# Designing a minibinder against 6-carboxy-5,6,7,8-tetrahydropterin synthase

The binder covers a surface formed by an aspartate-bearing loop and parts of two helices, where hydrophobic side chains lie among charged groups and accessible backbone. This surface belongs to 6-carboxy-5,6,7,8-tetrahydropterin synthase from Myxococcia. All structures here are computer models, and the effects on binding are predicted from them rather than measured.

Target sequence: MFEVSVQTTISASHRLRGHQGKCEKLHGHNWRIEATAGREELDGLGMVVDFSIFRQMLKEATASFDHTDLNGLPEFERVNPSSENLARIVYERLRPRLARGGVRLLRVTVWETEGSAAVYHEEE

Starting binder, 87 residues: NKKKRKELRKTFKIVIKIVEDWLKKAPNDKELKEQLKILKQVEKKYKNNESILEIMQNFKKKLKKAKSLKEAKAVIANYLMFFDINQ

Modelled complex:
Amino acid sequence: MFEVSVQTTISASHRLRGHQGKCEKLHGHNWRIEATAGREELDGLGMVVDFSIFRQMLKEATASFDHTDLNGLPEFERVNPSSENLARIVYERLRPRLARGGVRLLRVTVWETEGSAAVYHEEE
Amino acid sequence: NKKKRKELRKTFKIVIKIVEDWLKKAPNDKELKEQLKILKQVEKKYKNNESILEIMQNFKKKLKKAKSLKEAKAVIANYLMFFDINQ
Repeated sequence: MFEVSVQTTISASHRLRGHQGKCEKLHGHNWRIEATAGREELDGLGMVVDFSIFRQMLKEATASFDHTDLNGLPEFERVNPSSENLARIVYERLRPRLARGGVRLLRVTVWETEGSAAVYHEEE
Repeated sequence: NKKKRKELRKTFKIVIKIVEDWLKKAPNDKELKEQLKILKQVEKKYKNNESILEIMQNFKKKLKKAKSLKEAKAVIANYLMFFDINQ
């Protein structure tokens, strides 16, 4: 299998409801979000997917989070805006579009800090 | 913005024409037929959304450079992935 990755950064504030600690206070991060896609056999141009298209898709899939208070977004009314939920939502936004082009979205990785990341992928 | 929308519609027509010309060369190619169908759905949904003009101009440019059916189909697949047509 061949794999390719693209990344983008968002800046936003969040708080984690019900955690009874510092995370329950509104605070900000610069999240680095990486999407990894794959193919068993390369396409007619010898690629998994065009890097510029993949990067633009990721940027579009994350744009609604950038420069926002995540707790105020509809996606986070009933779930906390954790790095885990960010990874899942971005994955769900990208996977069907990539799949239509024969590209498997393998995972989305969300780095909350340089040393802390959440990863989402489907089982299989 | 009115000028950008007019240019976008022109760009869609050019891209569709190029795909139709490839289909004339390979009239039984099922993937290319499906790609053309999806491309027309994209046109209908996005023809007034000027924010995609640069993407469509790049699509046109890359598609004009394709030297084979295999390459043309790959270009089409890459650019169709960008658009959300199955909500």

The binder makes most of its contacts through helix 4, with help from helix 3 and the C-terminal tail. Each step applies one or more replacements to the baseline, meaning the best design so far, and is compared with it.

## The hydrophobic patch and the binder's tail

Step 1, Ile38Thr/Ala74Glu/Leu80Ile/Met81Arg, comes out far behind in the prediction. In the baseline, binder Met81 lies against target Val49, Met57, Arg97, Leu98, Gly101 and Val103, while binder Ala74 sits close to target Asp43. The variant cannot be placed reliably on the target. A positive charge in a largely hydrophobic patch and a carboxylate beside an aspartate are both plausible causes, but the four replacements cannot be separated.

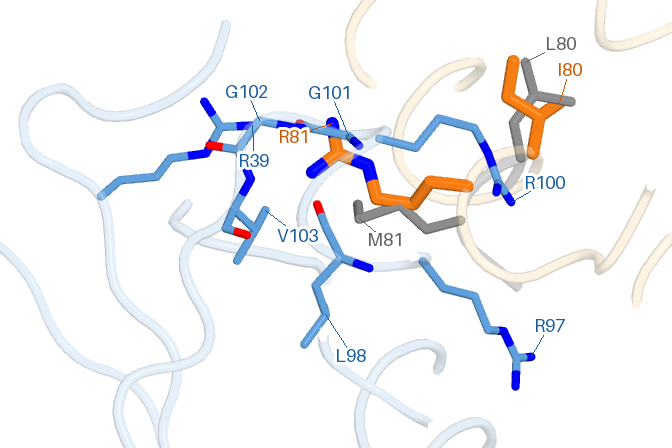
Met81Arg and Leu80Ile are overlaid on the baseline's pose near target Arg97, Leu98, Arg100 and Val103, with old side chains gray, new ones orange and target residues blue. The close-ups each come from a single predicted structure, whose polar contacts are dashed; the text counts only contacts that most of the models share.

Step 2 introduces Asn28Lys/Leu39Val/Gln41Ile/Ile85Leu and is predicted to be about level, so the baseline stays. The first three positions have no lasting contact with the target before or after. In the tail, leucine rests on target Arg100 as isoleucine does, which suggests that either shape serves.

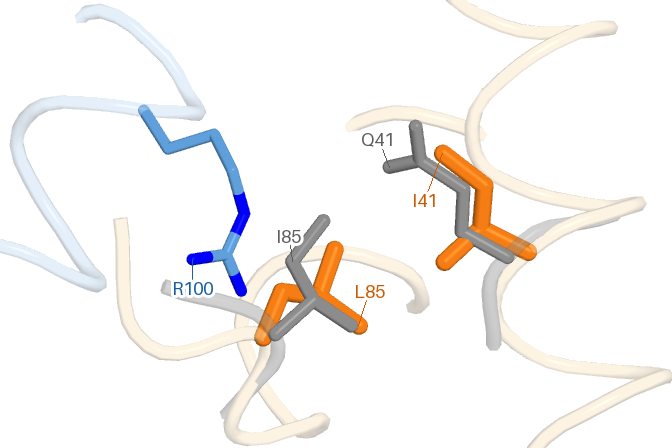
Ile85Leu and Gln41Ile are shown with target Arg100.

With Asn86Glu in step 3, the prediction hardly moves, and the replacement is not kept. Binder Asn86 only grazes target Arg100, and the glutamate finds no stable partner. An opposite charge near the arginine apparently does not guarantee a salt bridge, perhaps because the chain end is mobile.

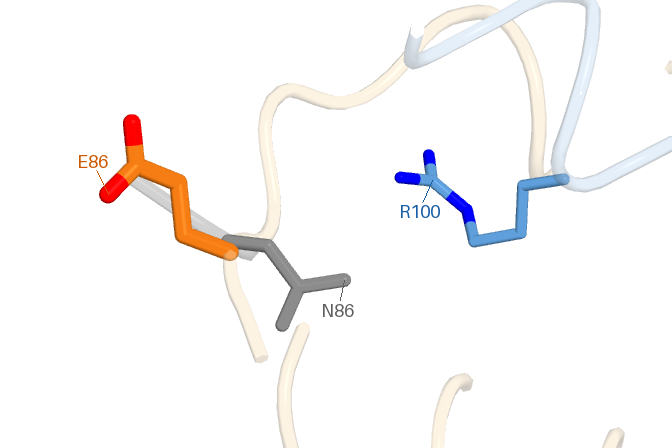
Asn86Glu is shown with target Arg100.

Met81Ile, step 4, falls behind in the prediction. Isoleucine still meets target Met57, Leu98, Gly101 and Val103, but loses the packing against Val49 and Arg97 and the backbone hydrogen bond to Arg97. Binder Ala74 also parts from target Asp43. Hydrophobicity alone seems insufficient: the long, flexible methionine probably spans this patch better than a shorter, branched side chain.

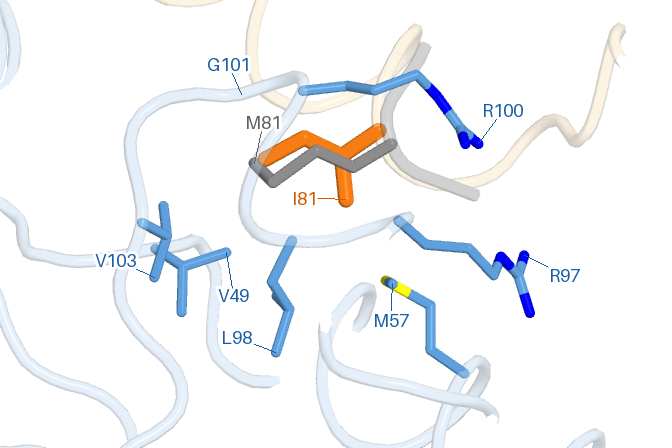
Met81Ile is shown among target Val49, Met57, Arg97, Leu98 and Val103.

## Helix 4 between the Asp50 loop and Gly101

In step 5, Asn78Met puts the design far behind in the prediction. Binder Asn78 lies against target Asp50 and hydrogen bonds to its backbone, whereas the methionine variant has no dependable modelled position. The likely reason is that this backbone needs a polar partner, which an amide supplies and a thioether does not.

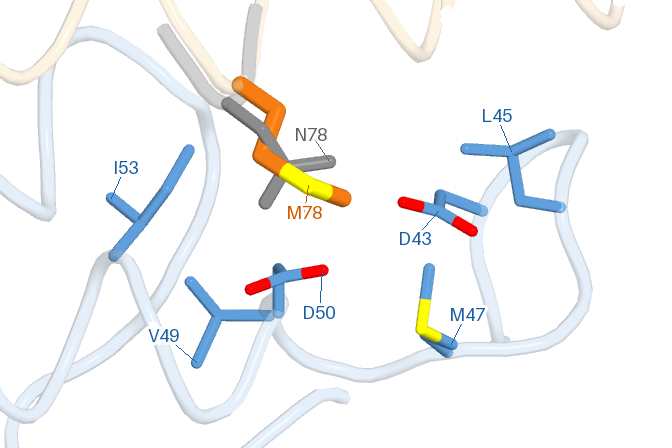
Asn78Met is shown with target Asp43, Val49 and Asp50.

Step 6 combines Lys70Ser/Ala74Asn/Phe82Leu/Asp84Tyr and trails by a wide predicted margin. In the baseline, binder Lys70 and Ala74 touch the target loop around Gly44, binder Phe82 leans on target Gln56, and binder Asp84 only brushes target Arg97. No convincing complex emerges for the variant. Crowding at position 74 or loss of the aromatic ring at 82 could contribute, though neither is tested alone.

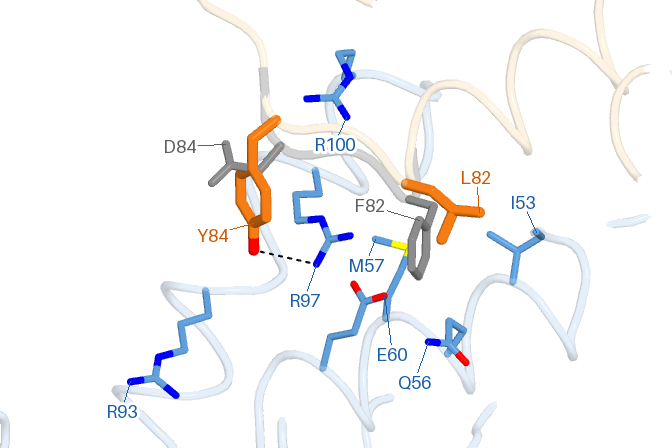
Phe82Leu and Asp84Tyr are shown near target Gln56, Met57, Glu60 and Arg97.

Step 7, Ala77Asn, comes out ahead in the prediction and becomes the baseline. Binder Ala77 has no regular target partner, but asparagine reaches target Gly101 and hydrogen bonds to its backbone. Glycine leaves its main chain accessible, which probably suits a short amide. The gain comes even though binder Met81 gives up its backbone hydrogen bond to target Arg97, suggesting that this bond is dispensable.

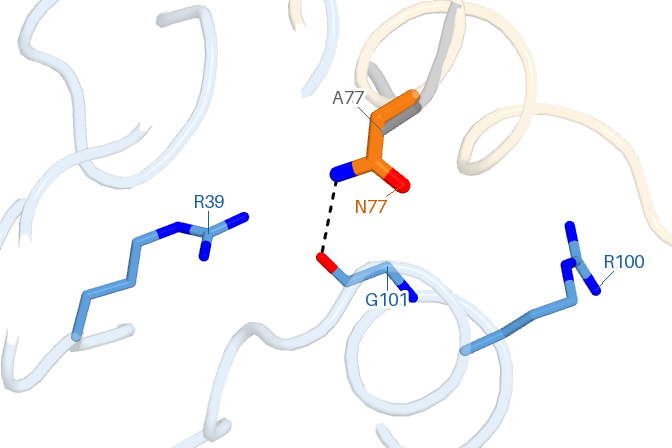
Ala77Asn is shown with target Arg39, Arg100 and Gly101.

Asn77Tyr follows in step 8 and lands far behind in the prediction. It removes the amide that bonds to target Gly101, and the model no longer settles on a trustworthy arrangement. Tyrosine can also donate a hydrogen bond, but its hydroxyl sits beyond a bulky ring, probably too far out for this gap.

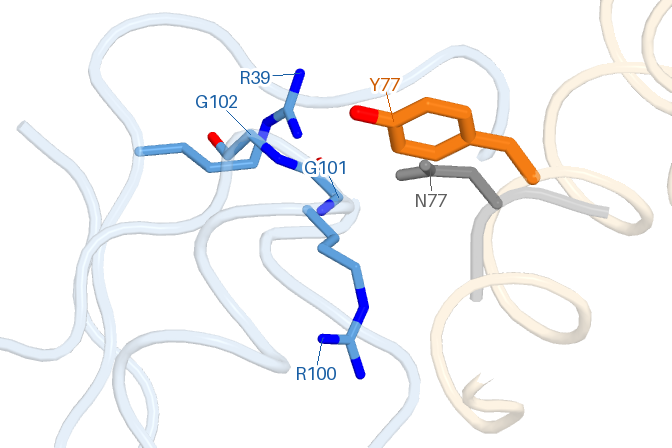
Asn77Tyr is shown near target Arg39, Arg100, Gly101 and Gly102.

## The tail and the loop around Gly44

Step 9, Asn86Pro, draws roughly level in the prediction and is not carried forward. Neither residue holds a contact with the target. Together with step 3, this suggests that binder position 86 contributes little.

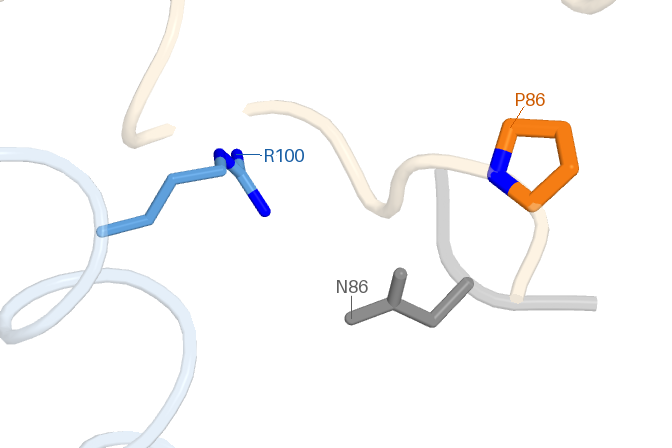
Asn86Pro is shown with target Arg100.

For step 10, Lys70Asn/Ala74Trp/Ile85Tyr/Asn86Gln, the prediction places the variant far behind. Binder Trp74 keeps alanine's contacts with target Gly44 and Leu45 but loses Asp43, and binder position 70 lets go of Gly44. Binder Tyr85 still meets target Arg100, and Gln86 stays free. Elsewhere, binder Glu71 and Asn78 stop packing against target Leu45 and Asp50 respectively, and binder Leu80 loses its backbone hydrogen bond to Arg100. A large ring levering helix 4 away would explain such scattered losses, although tryptophan is not isolated here.

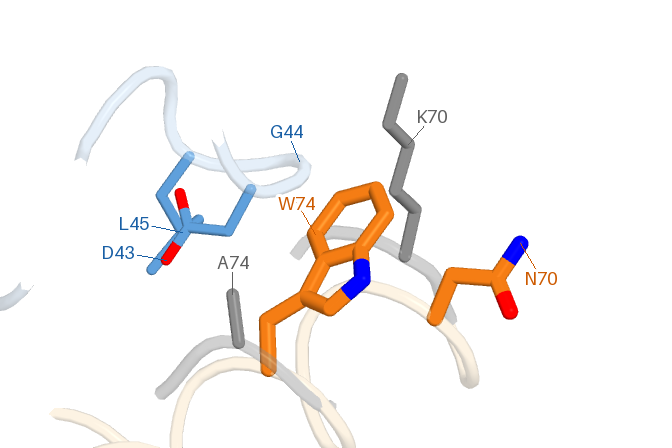
Ala74Trp and Lys70Asn are shown with target Asp43, Gly44 and Leu45.

Step 11 makes Ile52Val/Asn58Asp/Val75Ile/Asn77Gly and ends up behind in the prediction. Binder positions 52 and 58 stay off the target, and 75 still only skims target Leu45. Glycine at 77 loses the hydrogen bond to target Gly101 and may also loosen the helix. Binder Lys62 loses its salt bridge to target Asp50, binder Ile55 shifts from target Gln56 to Ile53, and binder Ile38 picks up target Arg100. The new packing seemingly does not repay the lost polar contacts.

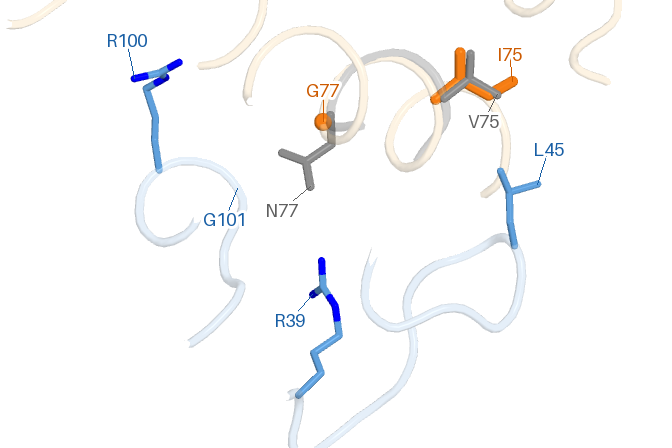
Asn77Gly and Val75Ile are shown with target Leu45, Arg100 and Gly101.

Ile55Val/Lys70Glu/Glu71Leu/Asn78Phe, step 12, drops far behind in the prediction. In this baseline, binder Asn78 hydrogen bonds to both target Asp43 and the Asp50 backbone, while the other three positions touch target Gln56, Gly44 and Leu45. The variant's placement is too uncertain to read contacts from. Phenylalanine's side chain can make neither bond, so step 5 points to position 78 as a likely contributor.

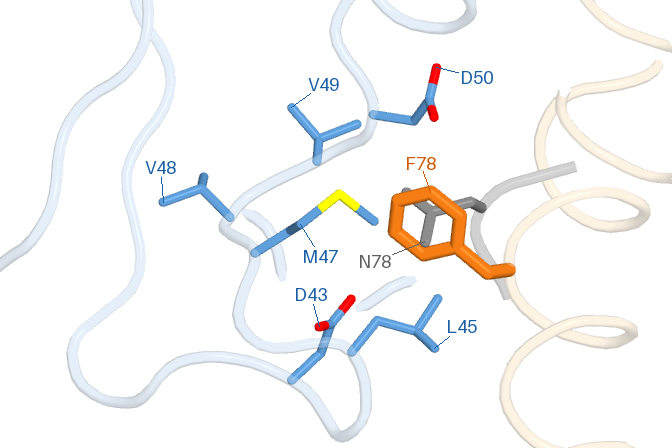
Asn78Phe is shown with target Asp43, Met47, Val49 and Asp50.

Step 13 brings Asn58Asp/Lys70Ala/Glu71Gln/Tyr79His and moves ahead in the prediction, so all four join Asn77 in the baseline. Binder Gln71 and His79 keep their predecessors' contacts with target Leu45 and Ile53, and binder Asn78 gains packing against target Val49. However, binder Ala70 scarcely reaches target Gly44, and binder Asp58 brings a like charge near target Asp50. Removing the charge at 71 may suit the acidic loop, but the contacts do not clearly explain the gain, and no single replacement can be credited.

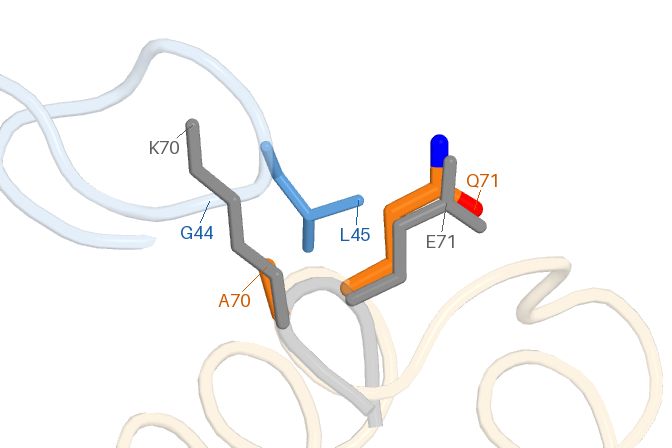
Glu71Gln and Lys70Ala are shown with target Gly44 and Leu45.

## The Gln56 helix and the edges of the interface

In step 14, Lys62Leu/Phe82Trp/Phe83Leu/Asn86Asp comes out far behind in the prediction. Binder Trp82 retains phenylalanine's contacts with target Gln56, Met57, Glu60 and Arg97, adding packing against Ile53 and a hydrogen bond to Glu60. Binder Leu62, however, loses lysine's salt bridge to target Asp50 and hydrogen bond to Ser52. The tail also releases target Arg100, including the backbone hydrogen bond from position 83 and the packing of Ile85. These losses probably outweigh the larger ring's contacts, even with binder Asp58 no longer close to Asp50.

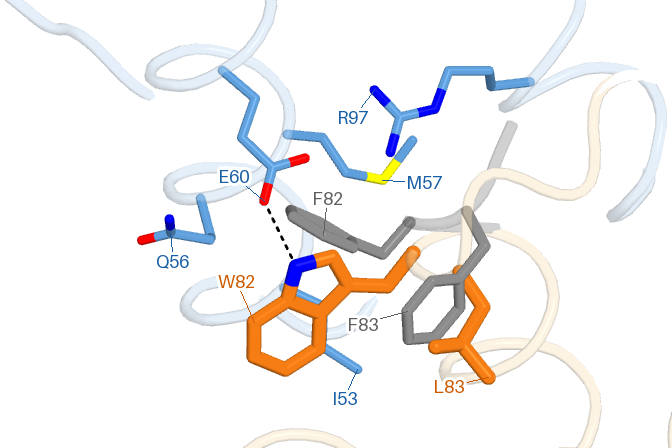
Phe82Trp and Phe83Leu are shown with target Ile53, Gln56, Met57, Glu60 and Arg97.

Step 15, Asn49Asp/Ile52Thr/Ile55Val/Ala70Lys, is about even in the prediction, leaving the baseline unchanged. Binder loop positions 49 and 52 remain out of steady contact, and binder Val55 meets target Gln56 as isoleucine does. Lysine at 70 restores packing against target Gly44 with no net benefit, suggesting that this contact is minor.

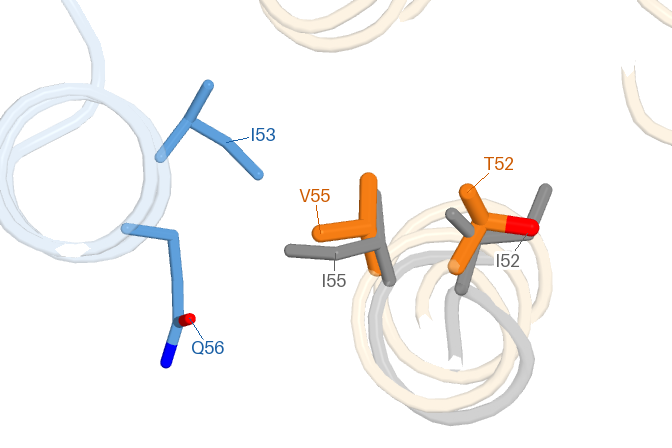
Ile55Val and Ile52Thr are shown with target Ile53 and Gln56.

On its own in step 16, Ile55Val again gives a near tie in the prediction and is not adopted. Isoleucine's packing against target Gln56 gives way to glancing contacts with Ile53 and Gln56. This position on helix 3 appears to tolerate a slightly smaller side chain.

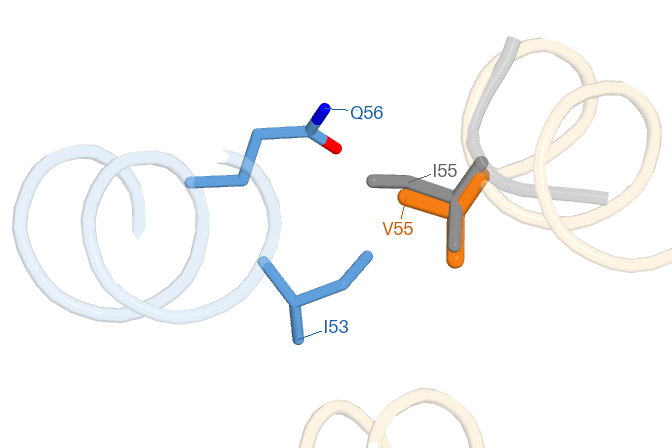
Ile55Val is shown with target Ile53 and Gln56.

Step 17, Ala70Lys/Gln71Glu/Asn77Ala/His79Tyr, falls far behind in the prediction. Binder Lys70, Glu71 and Tyr79 touch target Gly44, Leu45 and Ile53 respectively, but Ala77 loses the hydrogen bond to target Gly101. Neighbouring Asn78 also loses its bond to target Asp43 and its packing against Val49. Binder Ile38 gains contact with target Arg100, binder Met81 regains its bond to target Arg97, and the like-charge pairing at target Asp50 disappears, yet these do not compensate. Weaker anchoring by positions 77 and 78 is a reasonable inference, though the other replacements may share the cost.

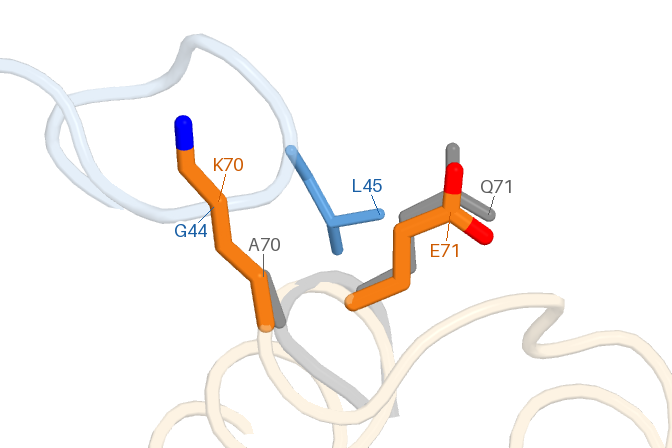
Gln71Glu and Ala70Lys are shown with target Gly44 and Leu45.

## The interface as a whole

The best design is the baseline from step 13. It carries Asn58Asp/Lys70Ala/Glu71Gln/Ala77Asn/Tyr79His, comes out far ahead of the starting binder in the prediction, and has a confidently modelled interface.

Final binder: NKKKRKELRKTFKIVIKIVEDWLKKAPNDKELKEQLKILKQVEKKYKNNESILEIMQDFKKKLKKAKSLAQAKAVINNHLMFFDINQ

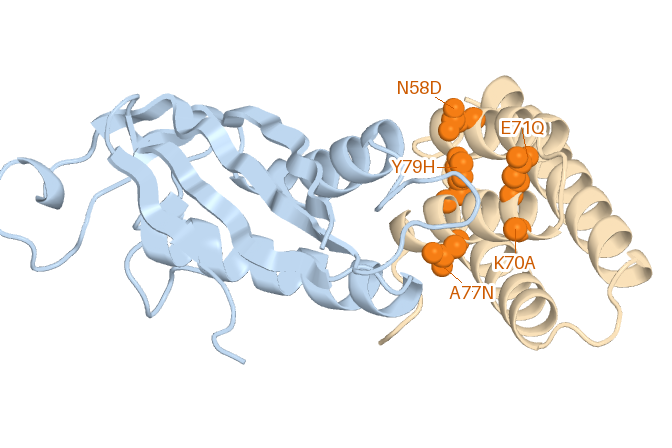
The final complex is shown with the target pale blue, the binder pale orange and the side chains that differ from the start as orange spheres.

The predictions favor a helix that combines hydrophobic packing with hydrogen bonds to the target's backbone. Single replacements support three binder positions most directly: a long, flexible methionine at 81 for the patch formed by target Val49, Met57, Leu98 and Val103, an asparagine at 78 for target Asp43 and the Asp50 backbone, and another at 77 for the backbone of target Gly101.

With less certainty, because the evidence comes from combined replacements, they favor a small residue at binder position 74, a lysine at 62 facing target Asp50, and Phe82 followed by a tail that lies along target Arg100. Binder positions 55, 85 and 86 tolerate modest changes. The predictions argue against hydrophobic residues at 78, a bulky ring or the loss of the amide at 77, isoleucine at 81, and probably a charge at 81 or added bulk at 74.